# A nanobody against a Halomonas DUF6683 protein

The starting design was a nanobody whose CDR3 lay across a mostly helical face of a DUF6683 family protein from Halomonas desiderata, with CDR1 and CDR2 making flanking contacts. All structures and binding effects here were computed, not measured.

Target: MASQFDELLRYNQMDPTDLADALTAYTVVMWLVANDRLDGQSDPARLKAVSEQIGPQFRAAPELRSLSPEQRAAEYERVAAMSLYGIAAYTAFEQKGDRSAKAELQAAAQESMQRVGWDLAALDITHRGFKPRR

Starting nanobody: QVQLQESGGGLVQAGDSLRLSCTTSGSVFRLLEVGWFRQAPGEEREFGASITASGRTNYADSVKGRFTISRDNAKNTVYLQMNSLKAEDTAVYYCAARFNISINGGGEYPYWGQGTQVTVSS

The predicted pose of the binder on its target:
């Protein structure tokens, strides 16, 4: 599971030893799931801008800076598992046309991010990162 | 690492059908978009068809209606069904793959097979 996520991060020129990059990728995946954009429908330049906006915020977060190496590894594994599950479930439900299951997944993605202060349905992506939707 | 292997090429007559397969070696198949490209002698490699991780398809105009791309996640395989083949379909056919999610990537296909020859005689 983590090795698949490592390859996804490397493909995206992100560092699989960097928890901030892992959290950044996870946040983008959840936004794409919640907004029905996972299947390549978003502008890559805008997603890069989001990554550049939020990566430093994760890296500077006191909660993350205080983690031990063991806690960082555990958090990385959790984030990898949740990201890969979101991708796999979304693509399977989309392939089957299971709109009900997809909607439940989307609601779960929204809820998980709201707990840490991100209202994914209220955010658009721009060439400067996330911005509030009107 | 993602490795791709094409199979199913060969010599056929105009009007015949042929099915190509692209099998991946690795656990990330469900995260991949796979495309088929082709290169005729003396020509540049050109896009033929692609299929996303969720199964959305895209076709070049030159093959639309004659070729069908599909995927079987249980077998880690993408197929290209080629019907009503013409002499101009003669080419080396390559499968290529990339992750369905591009955050910092350039959108290029980093993984390529070695190619399989399709020859259509008139």
């Amino acid at each position: 599971m983590a090795s698949q996520f490592d390859e996804l991060l490397r493909y995206n020129q992100m560092d699989p030893t960097d928890l901030a990059d892992a959290l950044t990728a996870y946040t983008v995946v959840m936004w794409l799931v919640a907004n029905d954009r996972l299947d390549g429908q978003s502008d890559p330049a805008r997603l890069k801008a989001v990554s550049e906006q939020i990566g430093p915020q994760f890296r500077a977060a006191p909660e993350l800076r205080s983690l031990s190496p063991e806690q960082r590894a555990a958090e990385y594994e959790r984030v990898a598992a949740m990201s890969l599950y979101g991708i796999a479930a979304y693509t399977a439900f989309e392939q089957k046309g299971d709109r009900s299951a997809k909607a439940e997944l989307q609601a779960a993605a929204q809820e998980s991010m709201q707990r840490v202060g991100w209202d994914l349905a209220a955010l658009d992506i721009t060439h400067r990162g996330f911005k509030p939707r009107r | 690492q993602v490795q791709l292997q094409e199979s199913g090429g060969g010599l056929v007559q105009a009007g015949d059908s042929l099915r190509l397969s692209c099998t991946t070696s690795g656990s990330v198949f469900r995260l991949l978009e796979v495309g088929w490209f082709r290169q005729a002698p003396g020509e540049e490699r050109e896009f033929g068809a692609s299929i996303t991780a969720s199964g959305r398809t895209n076709y070049a105009d030159s093959v639309k209606g004659r070729f069908t791309i599909s995927r079987d996640n249980a077998k880690n395989t993408v197929y290209l069904q080629m019907n009503s083949l013409k002499a101009e379909d003669t080419a080396v056919y390559y499968c290529a793959a990339r992750f369905n999610i591009s955050i910092n990537g350039g959108g290029e296909y980093p993984y390529w097979g070695q190619g399989t020859q399709v020859t259509v005689s008139s």

Numbering runs sequentially along each chain, without an antibody scheme. Residues belong to the nanobody unless identified as the target's.

## CDR2 and the CDR3 tip

Round 1 combined Ala53Ser, Arg56Lys and Ile103Ala. Ala53 had grazed target Asp39 and Thr91, Arg56 had salt-bridged that aspartate, and Ile103 had nestled among target Asn12, Met14, Ala25, Val28 and Leu47. Computed binding went down. Ser53 bonded to the target's Asp39 backbone, but Lys56, Thr52 and Ser54 lost their bonds there, and Ala103 kept only target Leu47 as a packing partner. Either loss could have contributed.

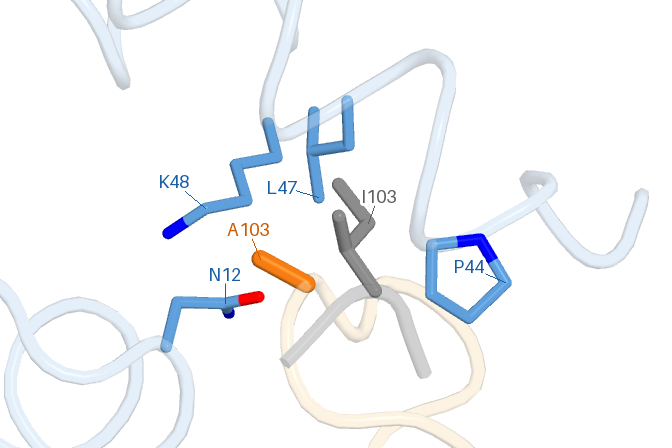
Ile103Ala near target Asn12, Leu47 and Lys48, with the old binder overlaid on the new pose (old side chain gray, new orange, target blue). In every panel, a dashed line is a polar contact in that particular model; the text goes by what most predictions agree on, which may be fewer bonds.

## Around the target's first helix

Round 2 paired Val28Thr, beside target Gln4, with Phe99His, whose phenyl ring had touched target Glu7, Leu8 and Tyr11. The variant scored below the parent sequence. Both replacements kept their partners, although a few contacts elsewhere disappeared, leaving the cause unclear.

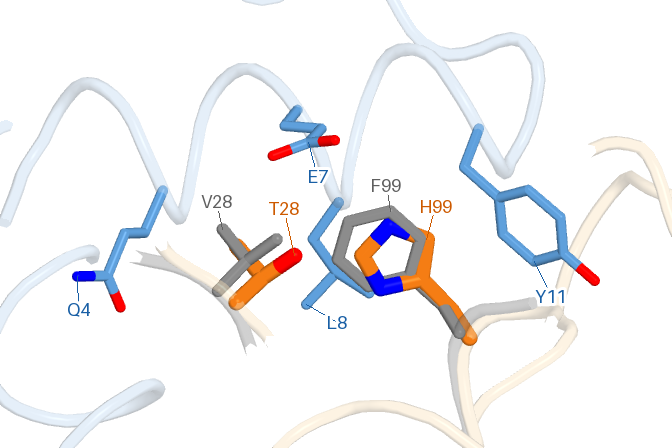
Phe99His and Val28Thr with target Gln4, Glu7, Leu8 and Tyr11.

In round 3 came Ser27Asn, Arg56Glu and Asn104Thr. The old residues had engaged target Gln4, Asp39 and Asn12, respectively. The set was strongly disfavored by the calculation, which gave no reliable arrangement. Placing glutamate beside the target's aspartate was one plausible liability.

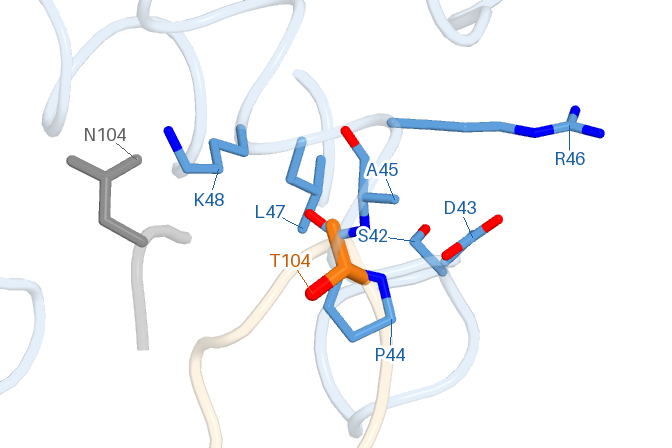
Asn104Thr overlaid on the earlier pose, near target Ser42 through Lys48.

Round 4 introduced Phe99Trp, against target Glu7, Leu8 and Tyr11, and Gly105Leu, at the edge of target Asn12. Computed binding fell sharply, and the binder's placement became uncertain. Either larger side chain might have crowded the interface.

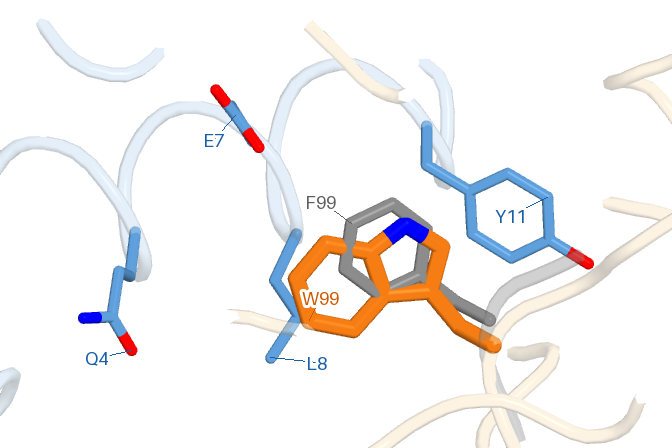
Phe99Trp with target Gln4, Glu7, Leu8 and Tyr11.

Round 5 made one swap, Pro110Gly, where proline had rested against target Tyr11. It was predicted to stabilize the complex and entered the parent sequence. Gly110 formed a backbone hydrogen bond to that tyrosine, while Ile101 and Ile103 reached target Leu8. Removing the proline ring frees an amide and loosens the backbone, which probably let CDR3 settle differently.

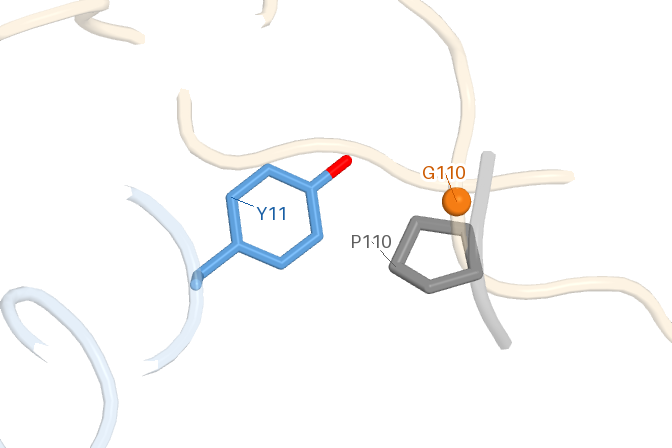
Pro110Gly beside target Tyr11.

Phe99Leu and Tyr111Val, in round 6, replaced two rings that had both contacted target Tyr11. The pair was expected to reduce affinity greatly. No dependable complex emerged, though the loss of aromatic packing was a possible cause.

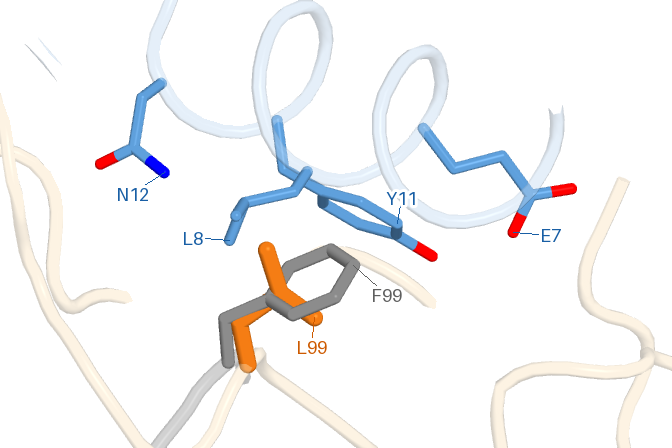
Phe99Leu with target Glu7, Leu8, Tyr11 and Asn12.

Round 7 joined Ser27Asn and Phe99His. Ser27 had bonded through its backbone to target Gln4, and Phe99 still lay against target Glu7, Leu8 and Tyr11. Computed binding went up, and both were carried forward. Asn27 added a hydrogen bond to target Ser3, while His99 kept target Leu8 and Tyr11 and, like Asn100, bonded through its backbone to target Gln41. These polar links may have helped. Both swaps had appeared in lower-scoring variants, so their context evidently mattered.

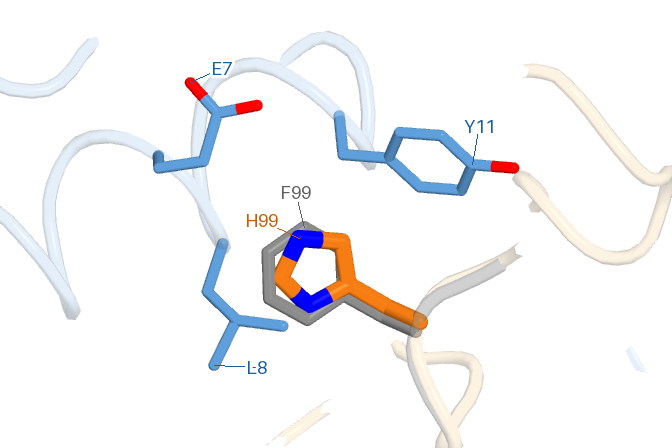
Phe99His with target Glu7, Leu8 and Tyr11.

## The hydrophobic patch and its rim

Round 8 tried Ser54Arg, Ile103Leu and Tyr111Arg. Ser54 had bonded to target Asp39, Ile103 had occupied the patch around target Met14, Ala25 and Val28, and Tyr111 had engaged target Glu7 and Tyr11. The variant scored far below the parent sequence. Without a trustworthy structure, the three effects could not be separated.

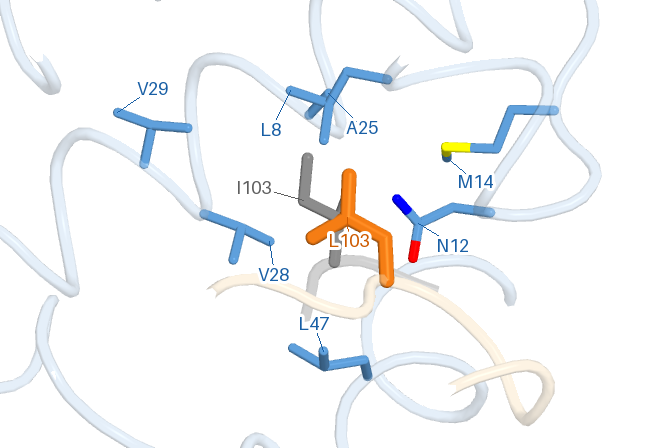
Ile103Leu among target Leu8, Met14, Ala25, Val28 and Leu47.

Asn100Ile, alone in round 9, replaced a residue hydrogen-bonded to target Asp39 and Gln41. Computed binding was essentially unchanged, and the swap was not kept. Ile100 leaned against target Leu38 and Asp39, apparently trading polar bonds for packing of similar value.

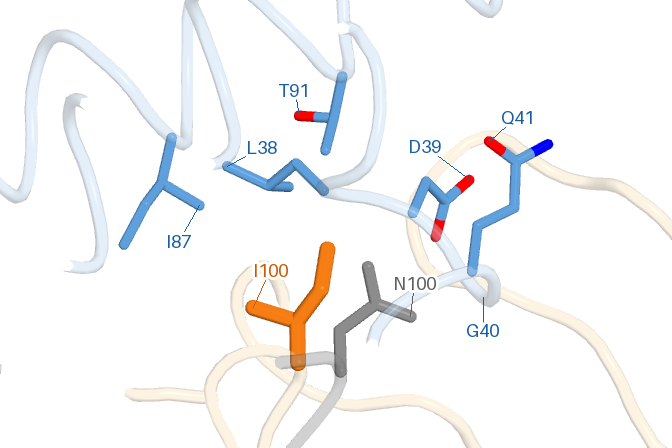
Asn100Ile with target Leu38, Asp39, Gln41 and Ile87.

Round 10 combined Asn100Ile, again at target Asp39 and Gln41, with Leu31Met and Gly105Arg. Leu31 had touched target Ile87, while Gly105 had only skimmed target Asn12, Pro44 and Lys48. The trio was favored by the calculation and became the parent sequence. Met31 spanned target Gln4, Leu84 and Ile87, Ile100 met target Leu38 and Ile87, and Arg105 lay against target Tyr11, bonding to its backbone. Since Ile100 alone had been neutral, the gain presumably needed at least one of its companions.

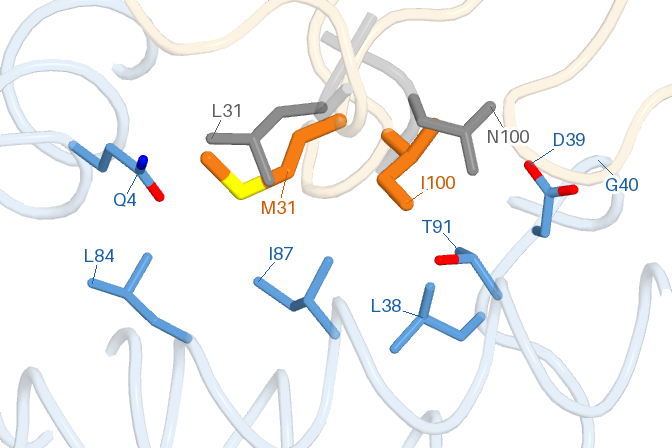
Asn100Ile and Leu31Met with target Gln4, Leu38, Leu84 and Ile87.

Round 11 brought Ile100Gly, at target Leu38 and Ile87, and Tyr109Leu, on the fringe of target Tyr11. The pair was predicted to destabilize the complex. Leu109 remained peripheral and Gly100 hardly reached target Leu38, suggesting that lost hydrophobic coverage was costly.

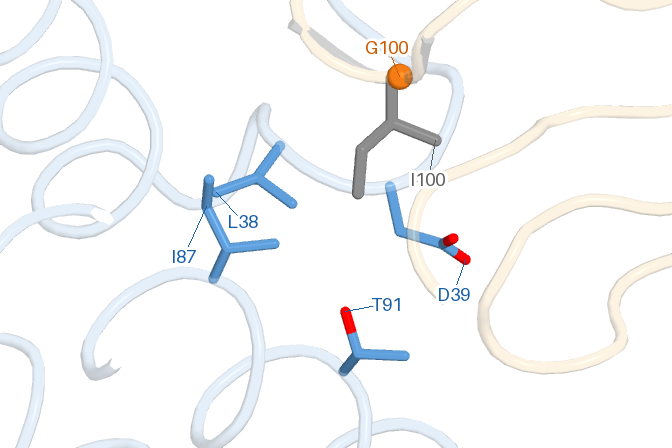
Ile100Gly with target Leu38, Asp39, Ile87 and Thr91.

## Contacts with target Asp39, Tyr11 and Asn12

In round 12 the swaps were Thr52Ile, Tyr109Ala and Gly110Trp. Thr52 had hydrogen-bonded to target Asp39, Tyr109 had brushed target Tyr11, and Gly110 had bonded to that tyrosine. Computed binding dropped steeply. Ala109 gained a backbone bond to the tyrosine, but Trp110 made no persistent contact, and both position 52 and Ser54 lost a hydrogen bond to the aspartate. An isoleucine probably suited that carboxylate poorly, and tryptophan may have distorted the CDR3 base.

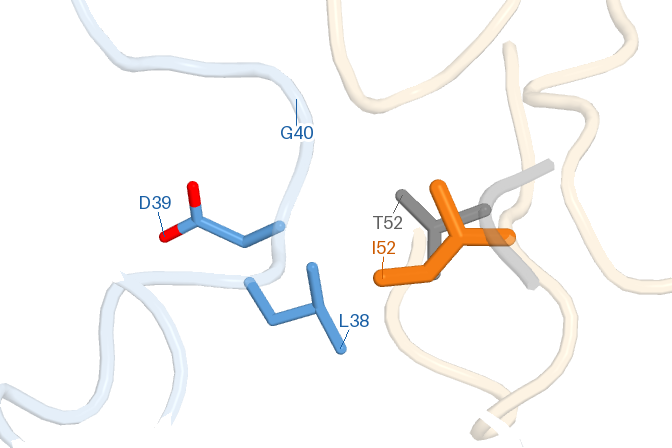
Thr52Ile with target Leu38, Asp39 and Gly40.

Round 13 tested Asn27Ser, Ile101Tyr and Asn104Trp. Asn27 had contacted target Gln4, Ile101 had sat among target Leu8, Val29, Leu38 and Ile87, and Asn104 had bonded to target Asn12. The combination was expected to reduce affinity substantially. Its binding mode was unresolved, perhaps because two bulky rings overfilled the site.

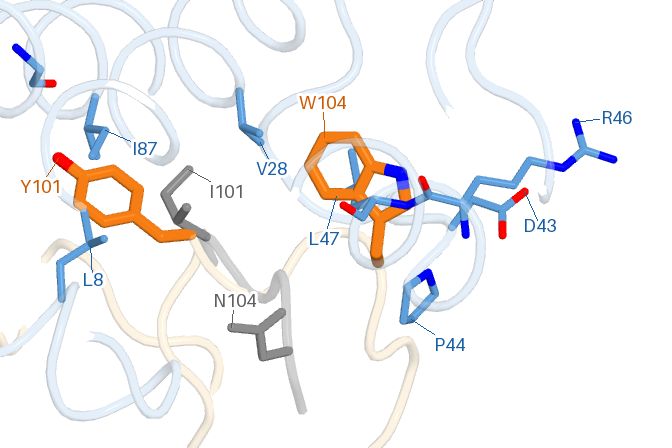
Asn104Trp and Ile101Tyr overlaid on the earlier pose, near target Leu8, Val28, Pro44, Leu47 and Ile87.

## Along CDR3

Gly107Arg, in round 14, changed a residue in marginal contact with target Pro44. It scored about level with the parent sequence and was not retained. Arg107 rested against that proline, but this peripheral contact seemingly added little.

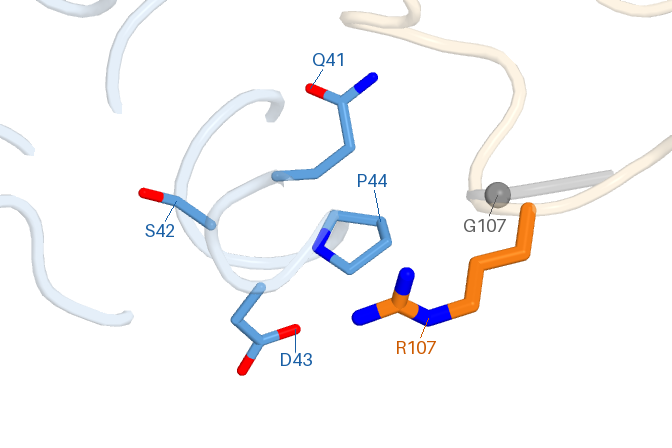
Gly107Arg beside target Gln41, Ser42, Asp43 and Pro44.

Round 15 grouped His99Arg, Ile100Leu and Ile103Leu. His99 had touched target Leu8 and Tyr11, Ile100 target Leu38 and Ile87, and Ile103 the patch around target Met14. The set was heavily disfavored by the calculation. Arg99 salt-bridged target Glu7 but left target Leu8, Leu100 lost target Ile87, and Leu103 kept its contacts, adding target Leu47. Poorer packing at 99 and 100 may have outweighed the gains, though the contacts hardly explained so large a drop.

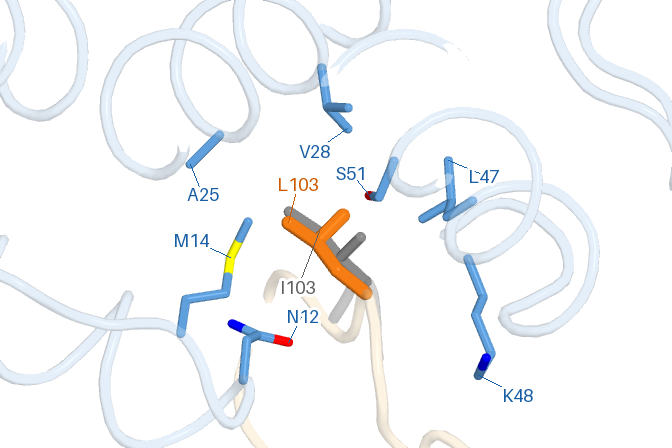
Ile103Leu among target Asn12, Met14, Ala25, Val28 and Leu47.

Round 16 paired Gly106Arg, on the outskirts of target Pro44, with Tyr111Arg, where tyrosine had bonded to target Glu7 and lain against target Tyr11. Computed binding went down. Neither arginine made more than glancing contact, so losing the tyrosine's interactions was the likelier cause.

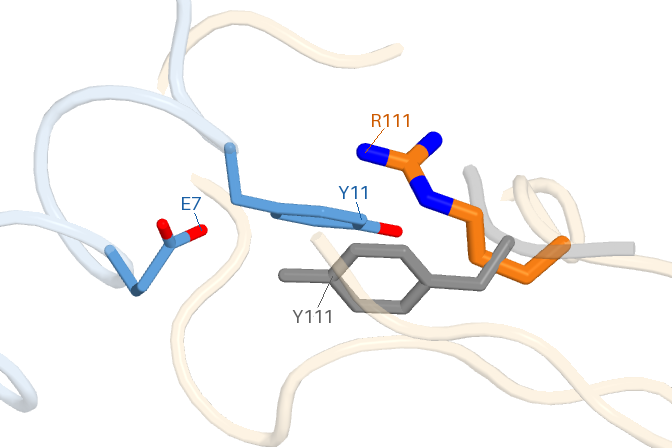
Tyr111Arg with target Glu7 and Tyr11.

## What this target wants

The best design was that of round 10, carrying Ser27Asn, Leu31Met, Phe99His, Asn100Ile, Gly105Arg and Pro110Gly. It scored far above the start, with a confidently predicted interface.

Final nanobody: QVQLQESGGGLVQAGDSLRLSCTTSGNVFRMLEVGWFRQAPGEEREFGASITASGRTNYADSVKGRFTISRDNAKNTVYLQMNSLKAEDTAVYYCAARHIISINRGGEYGYWGQGTQVTVSS

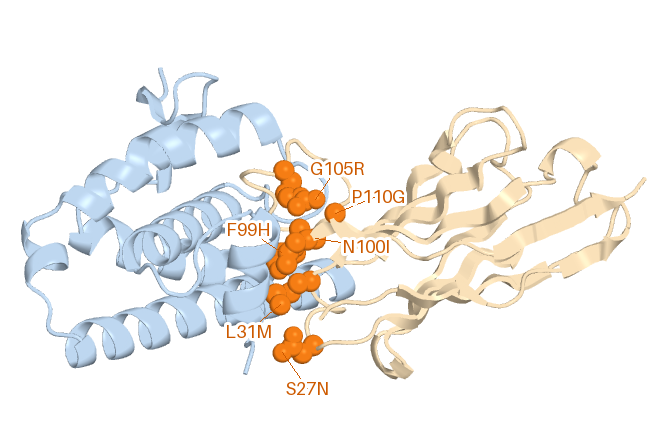
The final complex, with target pale blue, binder pale orange and side chains changed from the start as orange spheres.

The predictions favored an aliphatic core: Ile101 and Ile103 against the patch formed by target Leu8, Met14, Ala25, Val28 and Val29, with Ile100 and Met31 sharing the surface of target Leu38, Leu84 and Ile87. Around target Tyr11 they favored a modest ring at 99, tyrosine at 111, arginine at 105 and glycine at 110, the only gain traced to a single swap. Polar anchors completed the site, with Asn27 at target Gln4, Asn104 at target Asn12, and Thr52, Ser54 and Arg56 at target Asp39.

The calculations argued against shrinking the core isoleucines or changing them to leucine, adding bulky rings to CDR3, replacing Tyr111, and putting acidic or nonpolar side chains in place of the CDR2 donors. Those warnings all came from combined swaps, so they are less certain for any one position.